The target is a DUF2218 domain-containing protein from Alphaproteobacteria, and the sequence shown may be a single domain of it.

Target sequence: MTETLTYQTGTFTTDHASKYLQQLCKHFAHKIEVEYDPSSARMALPTGPATLAADGDRLTARISGADDAALDRARHIIDDHLKRFAHRENFEAMDWQAA

Starting binder, a minibinder of 94 residues: SEELERRFAGLSKEEAIRLFKRIMEELLRAMEELARRLRDPERARRLREARGSIAREAVEMAAAMGKQEDPAKVREAAIDMSEDALSIYRYYAR

The predicted pose of the binder on its target:
Amino acid sequence: MTETLTYQTGTFTTDHASKYLQQLCKHFAHKIEVEYDPSSARMALPTGPATLAADGDRLTARISGADDAALDRARHIIDDHLKRFAHRENFEAMDWQAA
Amino acid sequence: SEELERRFAGLSKEEAIRLFKRIMEELLRAMEELARRLRDPERARRLREARGSIAREAVEMAAAMGKQEDPAKVREAAIDMSEDALSIYRYYAR
Repeated sequence: MTETLTYQTGTFTTDHASKYLQQLCKHFAHKIEVEYDPSSARMALPTGPATLAADGDRLTARISGADDAALDRARHIIDDHLKRFAHRENFEAMDWQAA
Repeated sequence: SEELERRFAGLSKEEAIRLFKRIMEELLRAMEELARRLRDPERARRLREARGSIAREAVEMAAAMGKQEDPAKVREAAIDMSEDALSIYRYYAR
């Protein structure tokens, strides 16, 4: 089977970028392979590999998937968790862009 | 939290999973009851969305715990997710 991955990048402007990166990673590490430090992460999401970066006031997620359905699931995984962690900021979704 | 740590202390894998499931069931019920009381529809919507996400993840987490052989790691996962869910409940209850 040919696995041609497509990518999307989501951004979230927040004073707490590193905090949310670490919360996401700590949470996911109970279920999947995760490697992270305060500024960067790699996660083996079921939909495809993903990375996170915290740089100043910007949290960036780069997700991958074999098709649009996989990318949609990956977006929801990230957005749903951030809705919980960033509820005080009224977070609804990252700003998702094609690669 | 010290309270959750005490509740899980020394539990076997199976005991920790049972307690985790009970805590999740109680919190999910409490979240829905709270959502019904909230006057702001947007806050109620956000709480119900969080509740749905937590419910789905609780099933996944229990499965992951079942595959874990180290009871201490099972207790840690259960405590972490229970604290996350409780924190969300407390935020909306204020």

The site on the target is mostly helical and rich in basic residues and histidines. One stretch supplies Lys26, His27, His30 and Lys31. Another supplies Asp80, His81, Lys83, Arg84, Phe85, His87 and Arg88, followed by a loop bearing Asn90, Phe91 and Glu92. The binder faces this surface with its third and fourth helices. Every structure and outcome here is computed, and none comes from measurement.

Each round is compared with the parent sequence, meaning the best design up to that point.

## Round 1: Position 42

Problem: Does aspartate in place of the binder's Glu42 strengthen or weaken the complex with the target?

Solution: It is predicted to do neither, so the parent sequence stays. Glu42, on helix 3, lies near a like charge, the target's Glu92, while the shorter aspartate makes no lasting contact. Any relief from repulsion may be small, or offset by the accompanying loss of the salt bridge from binder Glu49 to target Lys83.

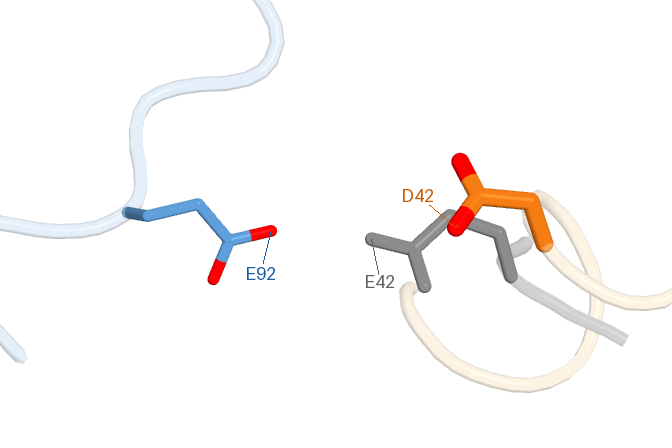
Aspartate (orange) in place of Glu42 (gray), with the target's Glu92 in blue. These views use one predicted model apiece and draw its polar contacts as dashes; only those that persist from model to model count as bonds in the text.

## Round 2: Position 76

Problem: Judge the variant with arginine in place of the binder's Glu76: does binding drop?

Solution: No, predicted binding holds steady, and the mutation is not kept. Glu76, on helix 4, rests against the target's His30, which arginine only grazes. Since even a reversal of charge makes little difference, this contact probably contributes little.

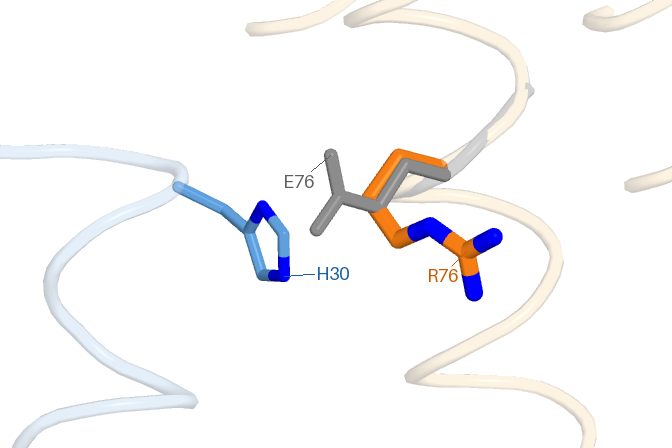
Arginine in place of Glu76, with the target's His30.

## Round 3: Position 64

Problem: Is valine in place of the binder's Ala64 an improvement or a regression over the parent sequence?

Solution: A large improvement in predicted binding, and Val64 is carried forward. Alanine, on helix 3, scarcely reaches the target's His30 and Lys31, whereas valine sits against Lys31. Elsewhere, binder Glu60 gains packing against that same lysine, and binder Ile88 against target His87. Lysine has a long hydrocarbon stem beneath its charge, and valine's two extra carbons plausibly help to bury it.

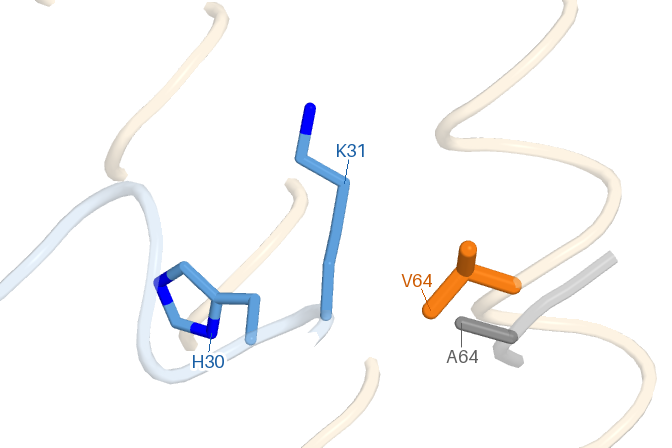
Valine in place of Ala64, with the target's His30 and Lys31.

## Round 4: Position 84

Problem: Suppose the binder carries glutamate in place of Asp84. What happens to its binding?

Solution: It is predicted to improve, and Glu84 joins the parent sequence. The aspartate, on helix 4, only brushes the target's Phe85. Glutamate lies against both Phe85 and His27 of the target and hydrogen-bonds to the histidine, although binder Ile88 loses its packing with target His87. The charge is unchanged, so the gain likely comes from the reach of one more methylene group.

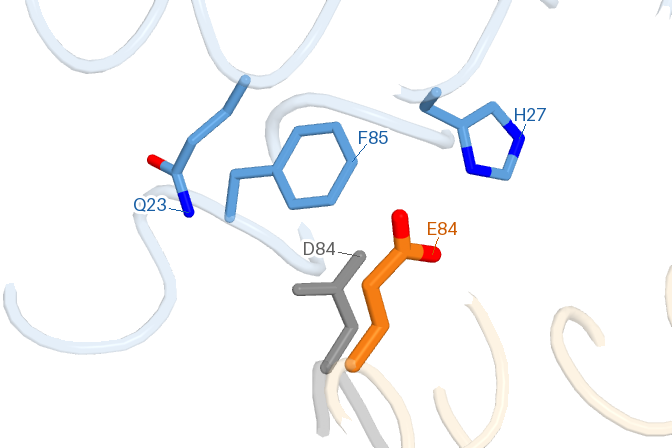
Glutamate in place of Asp84, with the target's Gln23, His27 and Phe85.

## Round 5: Position 84

Problem: With phenylalanine in place of Glu84, is the binder a weaker or stronger partner for the target?

Solution: Far weaker, by prediction, so Glu84 stays. The variant has no reliable bound arrangement from which to read new contacts. A phenyl ring cannot reproduce glutamate's hydrogen bond to target His27, and it may be too bulky for the space beside target Phe85. An aromatic neighbour does not guarantee room for another ring.

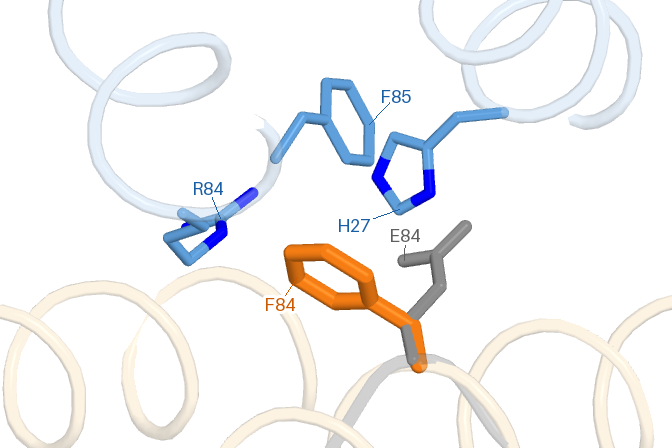
Phenylalanine in place of Glu84, with the target's His27, Arg84 and Phe85.

## Round 6: Position 57

Problem: Does aspartate in place of the binder's Glu57 strengthen or weaken the complex?

Solution: Neither, as modelled, and the parent sequence keeps Glu57. From helix 3, this glutamate forms salt bridges with the target's Lys31 and Arg84, and meets its His27 and His81 through both hydrogen bonds and packing. Aspartate retains the bridges and the His27 hydrogen bond, gives up the other histidine contacts and settles against Arg84. Binder Ser53 adds a hydrogen bond to target Asp80 and packing with Arg84. Either acid seems able to do the central job of pairing with the positive charges.

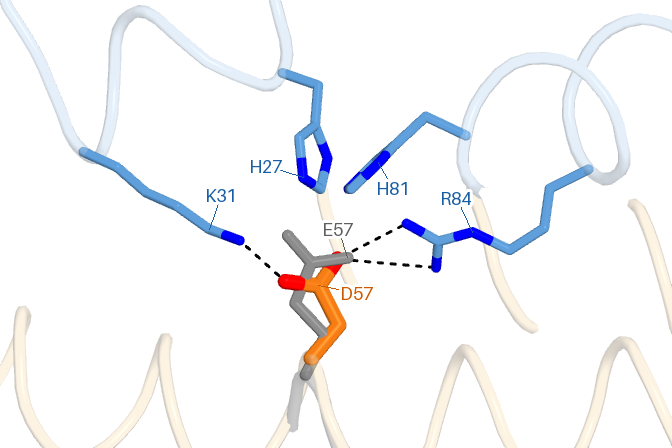
Aspartate in place of Glu57, with the target's His27, Lys31, His81 and Arg84.

## Round 7: Position 57

Problem: Consider tryptophan in place of the binder's Glu57: does binding drop?

Solution: Yes, predicted binding drops sharply, and the mutation is discarded. The binder can no longer be placed with confidence. The likely cause is that a large, neutral ring displaces the acid that links the target's Lys31 and Arg84, and perhaps crowds its His27 and His81 too.

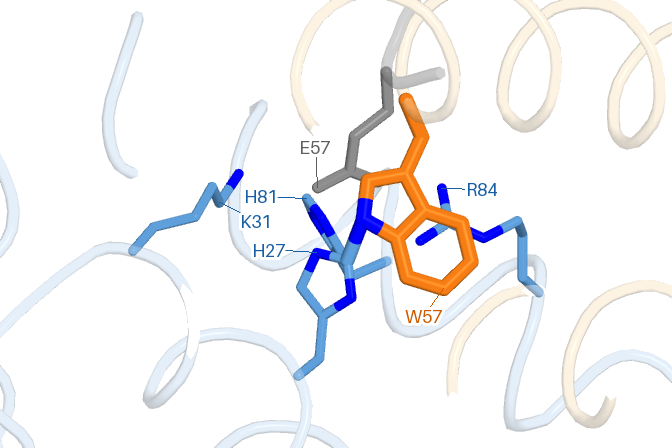
Tryptophan in place of Glu57, with the target's His27, Lys31, His81 and Arg84.

## Round 8: Position 80

Problem: Is tyrosine in place of the binder's Asp80 an improvement or a regression?

Solution: A large regression in computed binding, so the aspartate remains. On helix 4, it forms a salt bridge with target Lys26, and both touches and hydrogen-bonds to target His30. The tyrosine variant yields no trustworthy complex. Lost charge, added bulk or both could be responsible.

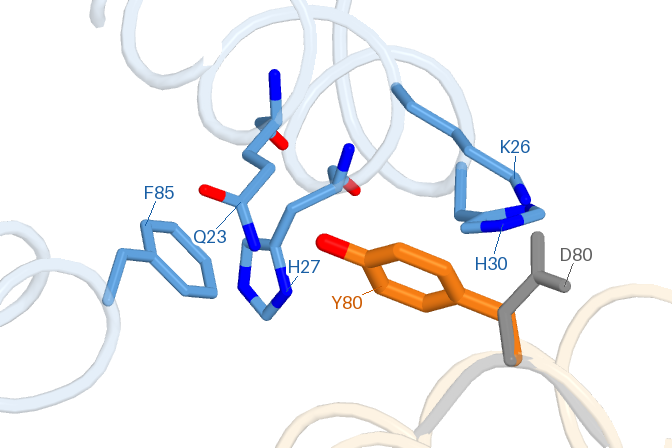
Tyrosine in place of the binder's Asp80, laid onto the earlier design's pose, with the target's Gln23, Lys26, His27, His30 and Phe85.

## Round 9: Positions 60 and 77

Problem: Suppose the binder takes arginine in place of Glu60 and glutamine in place of Ala77. What happens to binding?

Solution: It is expected to weaken greatly, and neither mutation is kept. In the parent sequence, Glu60 on helix 3 forms a salt bridge with target Lys31, and Ala77 on helix 4 nestles against target His30. How the variant would sit is uncertain. Arginine may repel the lysine and glutamine may crowd the histidine, but this round cannot separate their effects.

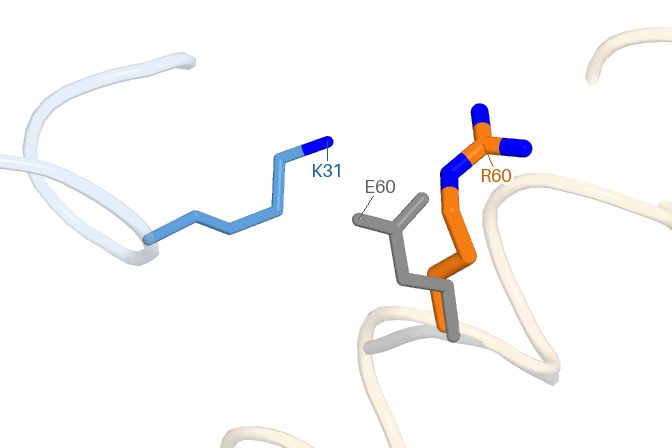
Arginine in place of Glu60, laid onto the earlier design's pose, with the target's Lys31.

## Round 10: Position 61

Problem: Does glycine in place of Met61 make the binder a weaker or stronger partner?

Solution: Much weaker, it appears from the prediction, and Met61 stays. Methionine extends from helix 3 to lie against the target's His30 and Lys31, while with glycine no dependable binding mode emerges. Glycine has no side chain to fill that space and also tends to destabilize helices, so both packing and helix stability may suffer.

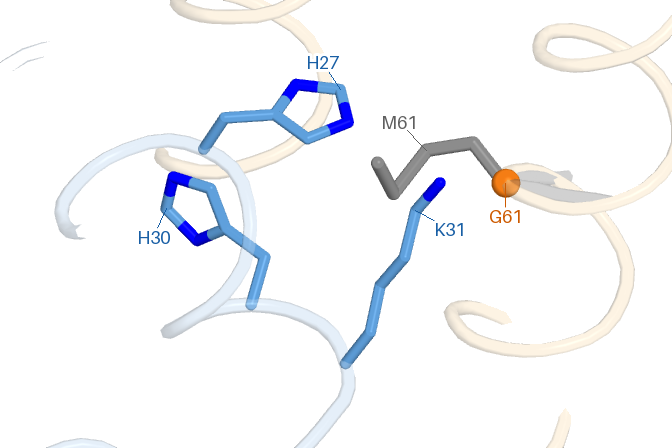
Glycine in place of Met61, with the target's His27, His30 and Lys31.

## Round 11: Positions 57 and 88

Problem: Do glycine in place of the binder's Glu57 and alanine in place of its Ile88 together strengthen or weaken the complex?

Solution: They weaken the predicted complex severely, and both are set aside. The two original side chains meet the target's Arg84, Glu57 by charge and Ile88, from helix 4, by packing. The variant's contacts are too uncertain to read, but trimming both presumably removes that support, along with the acid's other interactions. Neither mutation's share of the loss is isolated.

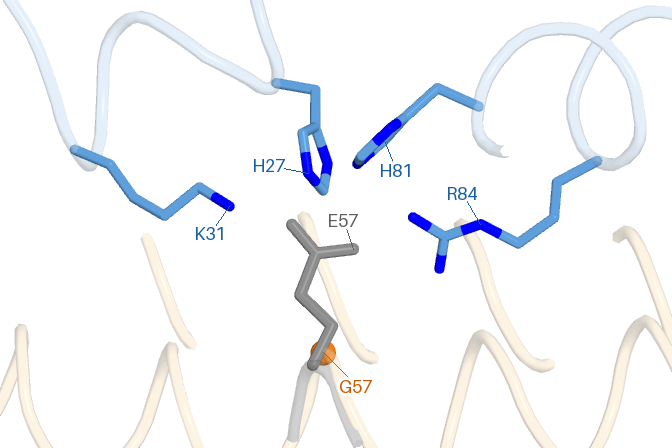
Glycine in place of Glu57, laid onto the earlier design's pose, with the target's His27, Lys31, His81 and Arg84.

## Round 12: Position 76

Problem: Judge aspartate in place of the binder's Glu76: does binding fall?

Solution: No, computed binding stays about level, and the parent sequence is unchanged. The shorter acid hardly reaches target His30, on which glutamate leans. This again suggests that the contact is dispensable.

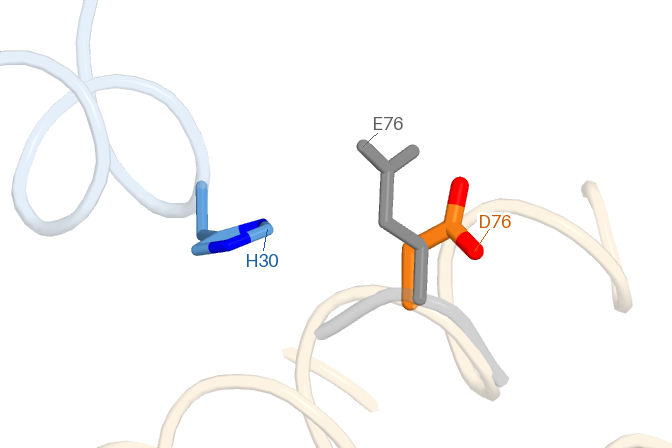
Aspartate in place of Glu76, with the target's His30.

## Round 13: Position 88

Problem: Compared with the parent sequence, is valine in place of the binder's Ile88 an improvement or a regression?

Solution: A regression in predicted binding, so Ile88 is retained. Both side chains rest on the target's Arg84, and the variant even gains a salt bridge between that arginine and binder Glu84. The contacts therefore do not explain the result. One possibility is that valine, a carbon smaller and less suited to helices, fits less snugly.

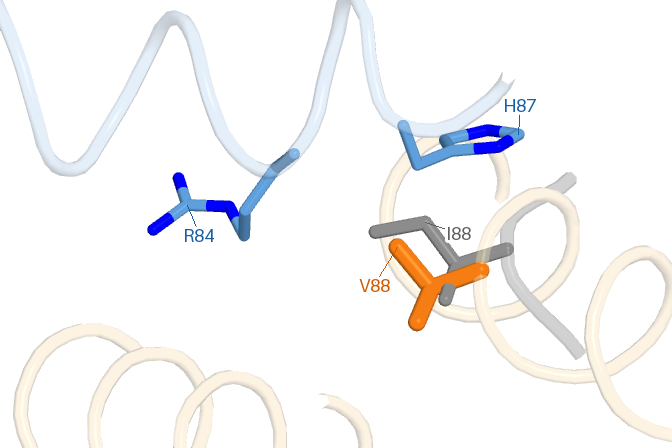
Valine in place of Ile88, with the target's Arg84 and His87.

## Round 14: Position 76

Problem: Suppose we put histidine in place of the binder's Glu76. What becomes of binding?

Solution: Little change is predicted, and Glu76 stays. Histidine makes only glancing contact with target His30, where glutamate lies against the ring. With two acids, arginine and histidine all performing alike, the position looks peripheral.

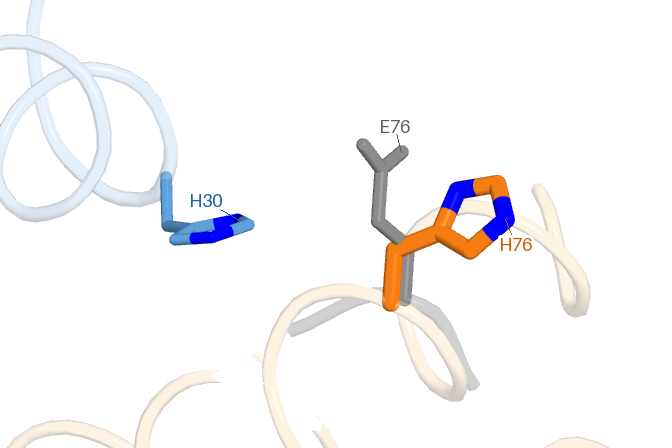
Histidine in place of Glu76, with the target's His30.

## Round 15: Position 91

Problem: Is the binder a weaker or stronger partner with phenylalanine in place of Tyr91?

Solution: Apparently neither, as modelled, so the tyrosine stays. Either ring, projecting from helix 4, lies against the target's His87 and Arg88. The ring seems sufficient for this contact, with the hydroxyl adding little.

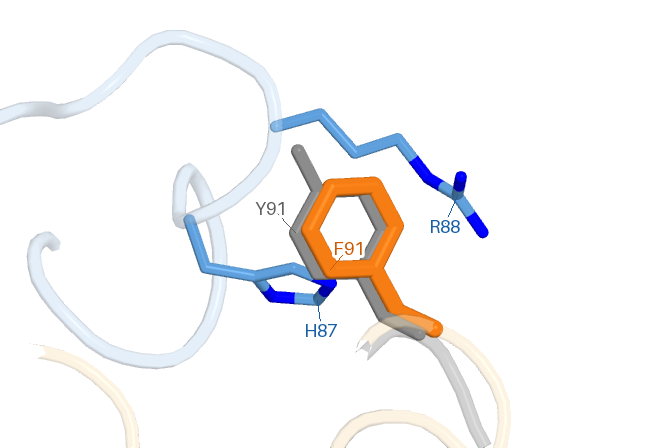
Phenylalanine in place of Tyr91, with the target's His87 and Arg88.

## Round 16: Positions 50 and 57

Problem: Do leucine in place of the binder's Ala50 and aspartate in place of its Glu57 strengthen or weaken the complex?

Solution: They are predicted to strengthen it, and both helix 3 mutations enter the parent sequence. Alanine only skims the target's Arg84, whereas leucine lies along both Lys83 and Arg84. Asp57 keeps the salt bridges to target Lys31 and Arg84 and the hydrogen bonds to target His27 and His81, while its packing shifts from the histidines to Arg84.

Elsewhere, binder Ser53 gains packing with target Arg84, and binder Ile88 with target His87. Binder Glu42 is no longer close to target Glu92, and binder Arg46 loses its hydrogen bond to target Asn90. Because Asp57 alone changes little in round 6, leucine probably supplies the gain by covering the stems of two basic side chains, though the mutations may also cooperate.

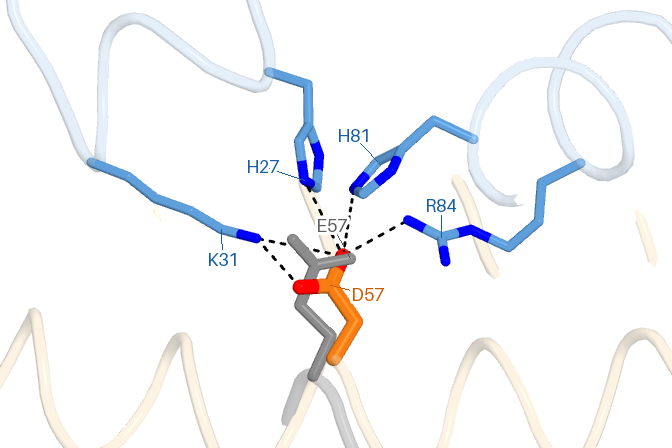
Aspartate in place of Glu57 in the double variant, with the target's His27, Lys31, His81 and Arg84.

## Round 17: Position 77

Problem: Judge histidine in place of the binder's Ala77: does binding drop?

Solution: Yes, predicted binding drops steeply, and Ala77 stays. Histidine keeps alanine's packing with target His30 and adds a hydrogen bond to it. However, binder Asp57 loses its hydrogen bond to target His81, and binder Met61 and Val64 lose their packing with target His30 and Lys31, respectively. Binder Glu42 also returns to the vicinity of target Glu92. The larger side chain may wedge the surfaces apart, costing more than its new bond earns.

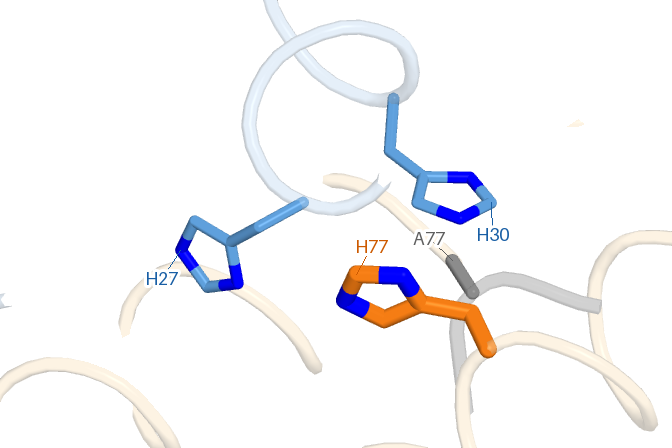
Histidine in place of Ala77, with the target's His27 and His30.

## What the predictions favor

The best design overall comes from round 16, and its predicted binding is far better than that of the start. It carries leucine in place of Ala50, aspartate in place of Glu57, valine in place of Ala64 and glutamate in place of Asp84, and its interface is modelled with confidence.

Final sequence: SEELERRFAGLSKEEAIRLFKRIMEELLRAMEELARRLRDPERARRLRELRGSIARDAVEMAAVMGKQEDPAKVREAAIDMSEEALSIYRYYAR

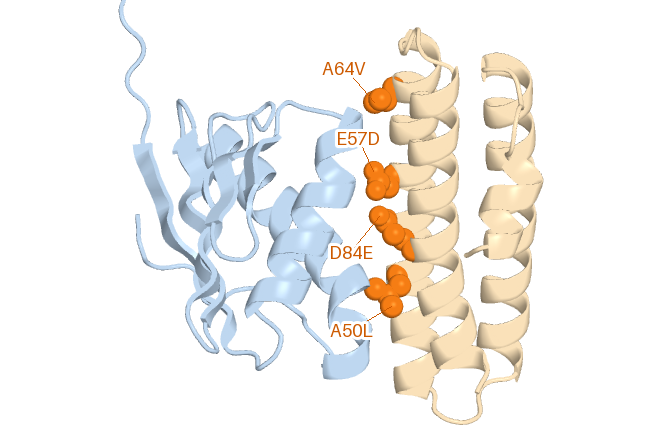
The whole final complex, with the target in pale blue, the binder in pale orange and the side chains that differ from the start as orange spheres.

The predictions favor acids facing the target's basic residues and histidines. Binder position 57 takes either aspartate or glutamate between target Lys31 and Arg84. Binder Asp80 pairs with target Lys26, and glutamate suits binder position 84, where it reaches target His27. Binder Glu60 also pairs with Lys31, although it is never varied alone.

Around these charges, they favor nonpolar packing: binder Val64 and Met61 against target Lys31, and binder Ile88 and probably Leu50 against target Arg84. Binder position 77 does best with the small alanine beside target His30. Position 91 accepts tyrosine or phenylalanine, and positions 42 and 76 tolerate the substitutions tried.

They disfavor large aromatic rings in place of the binder's acids at 57, 80 and 84, trimming Met61 or Ile88, and added bulk at 77, even when that bulk brings a new hydrogen bond.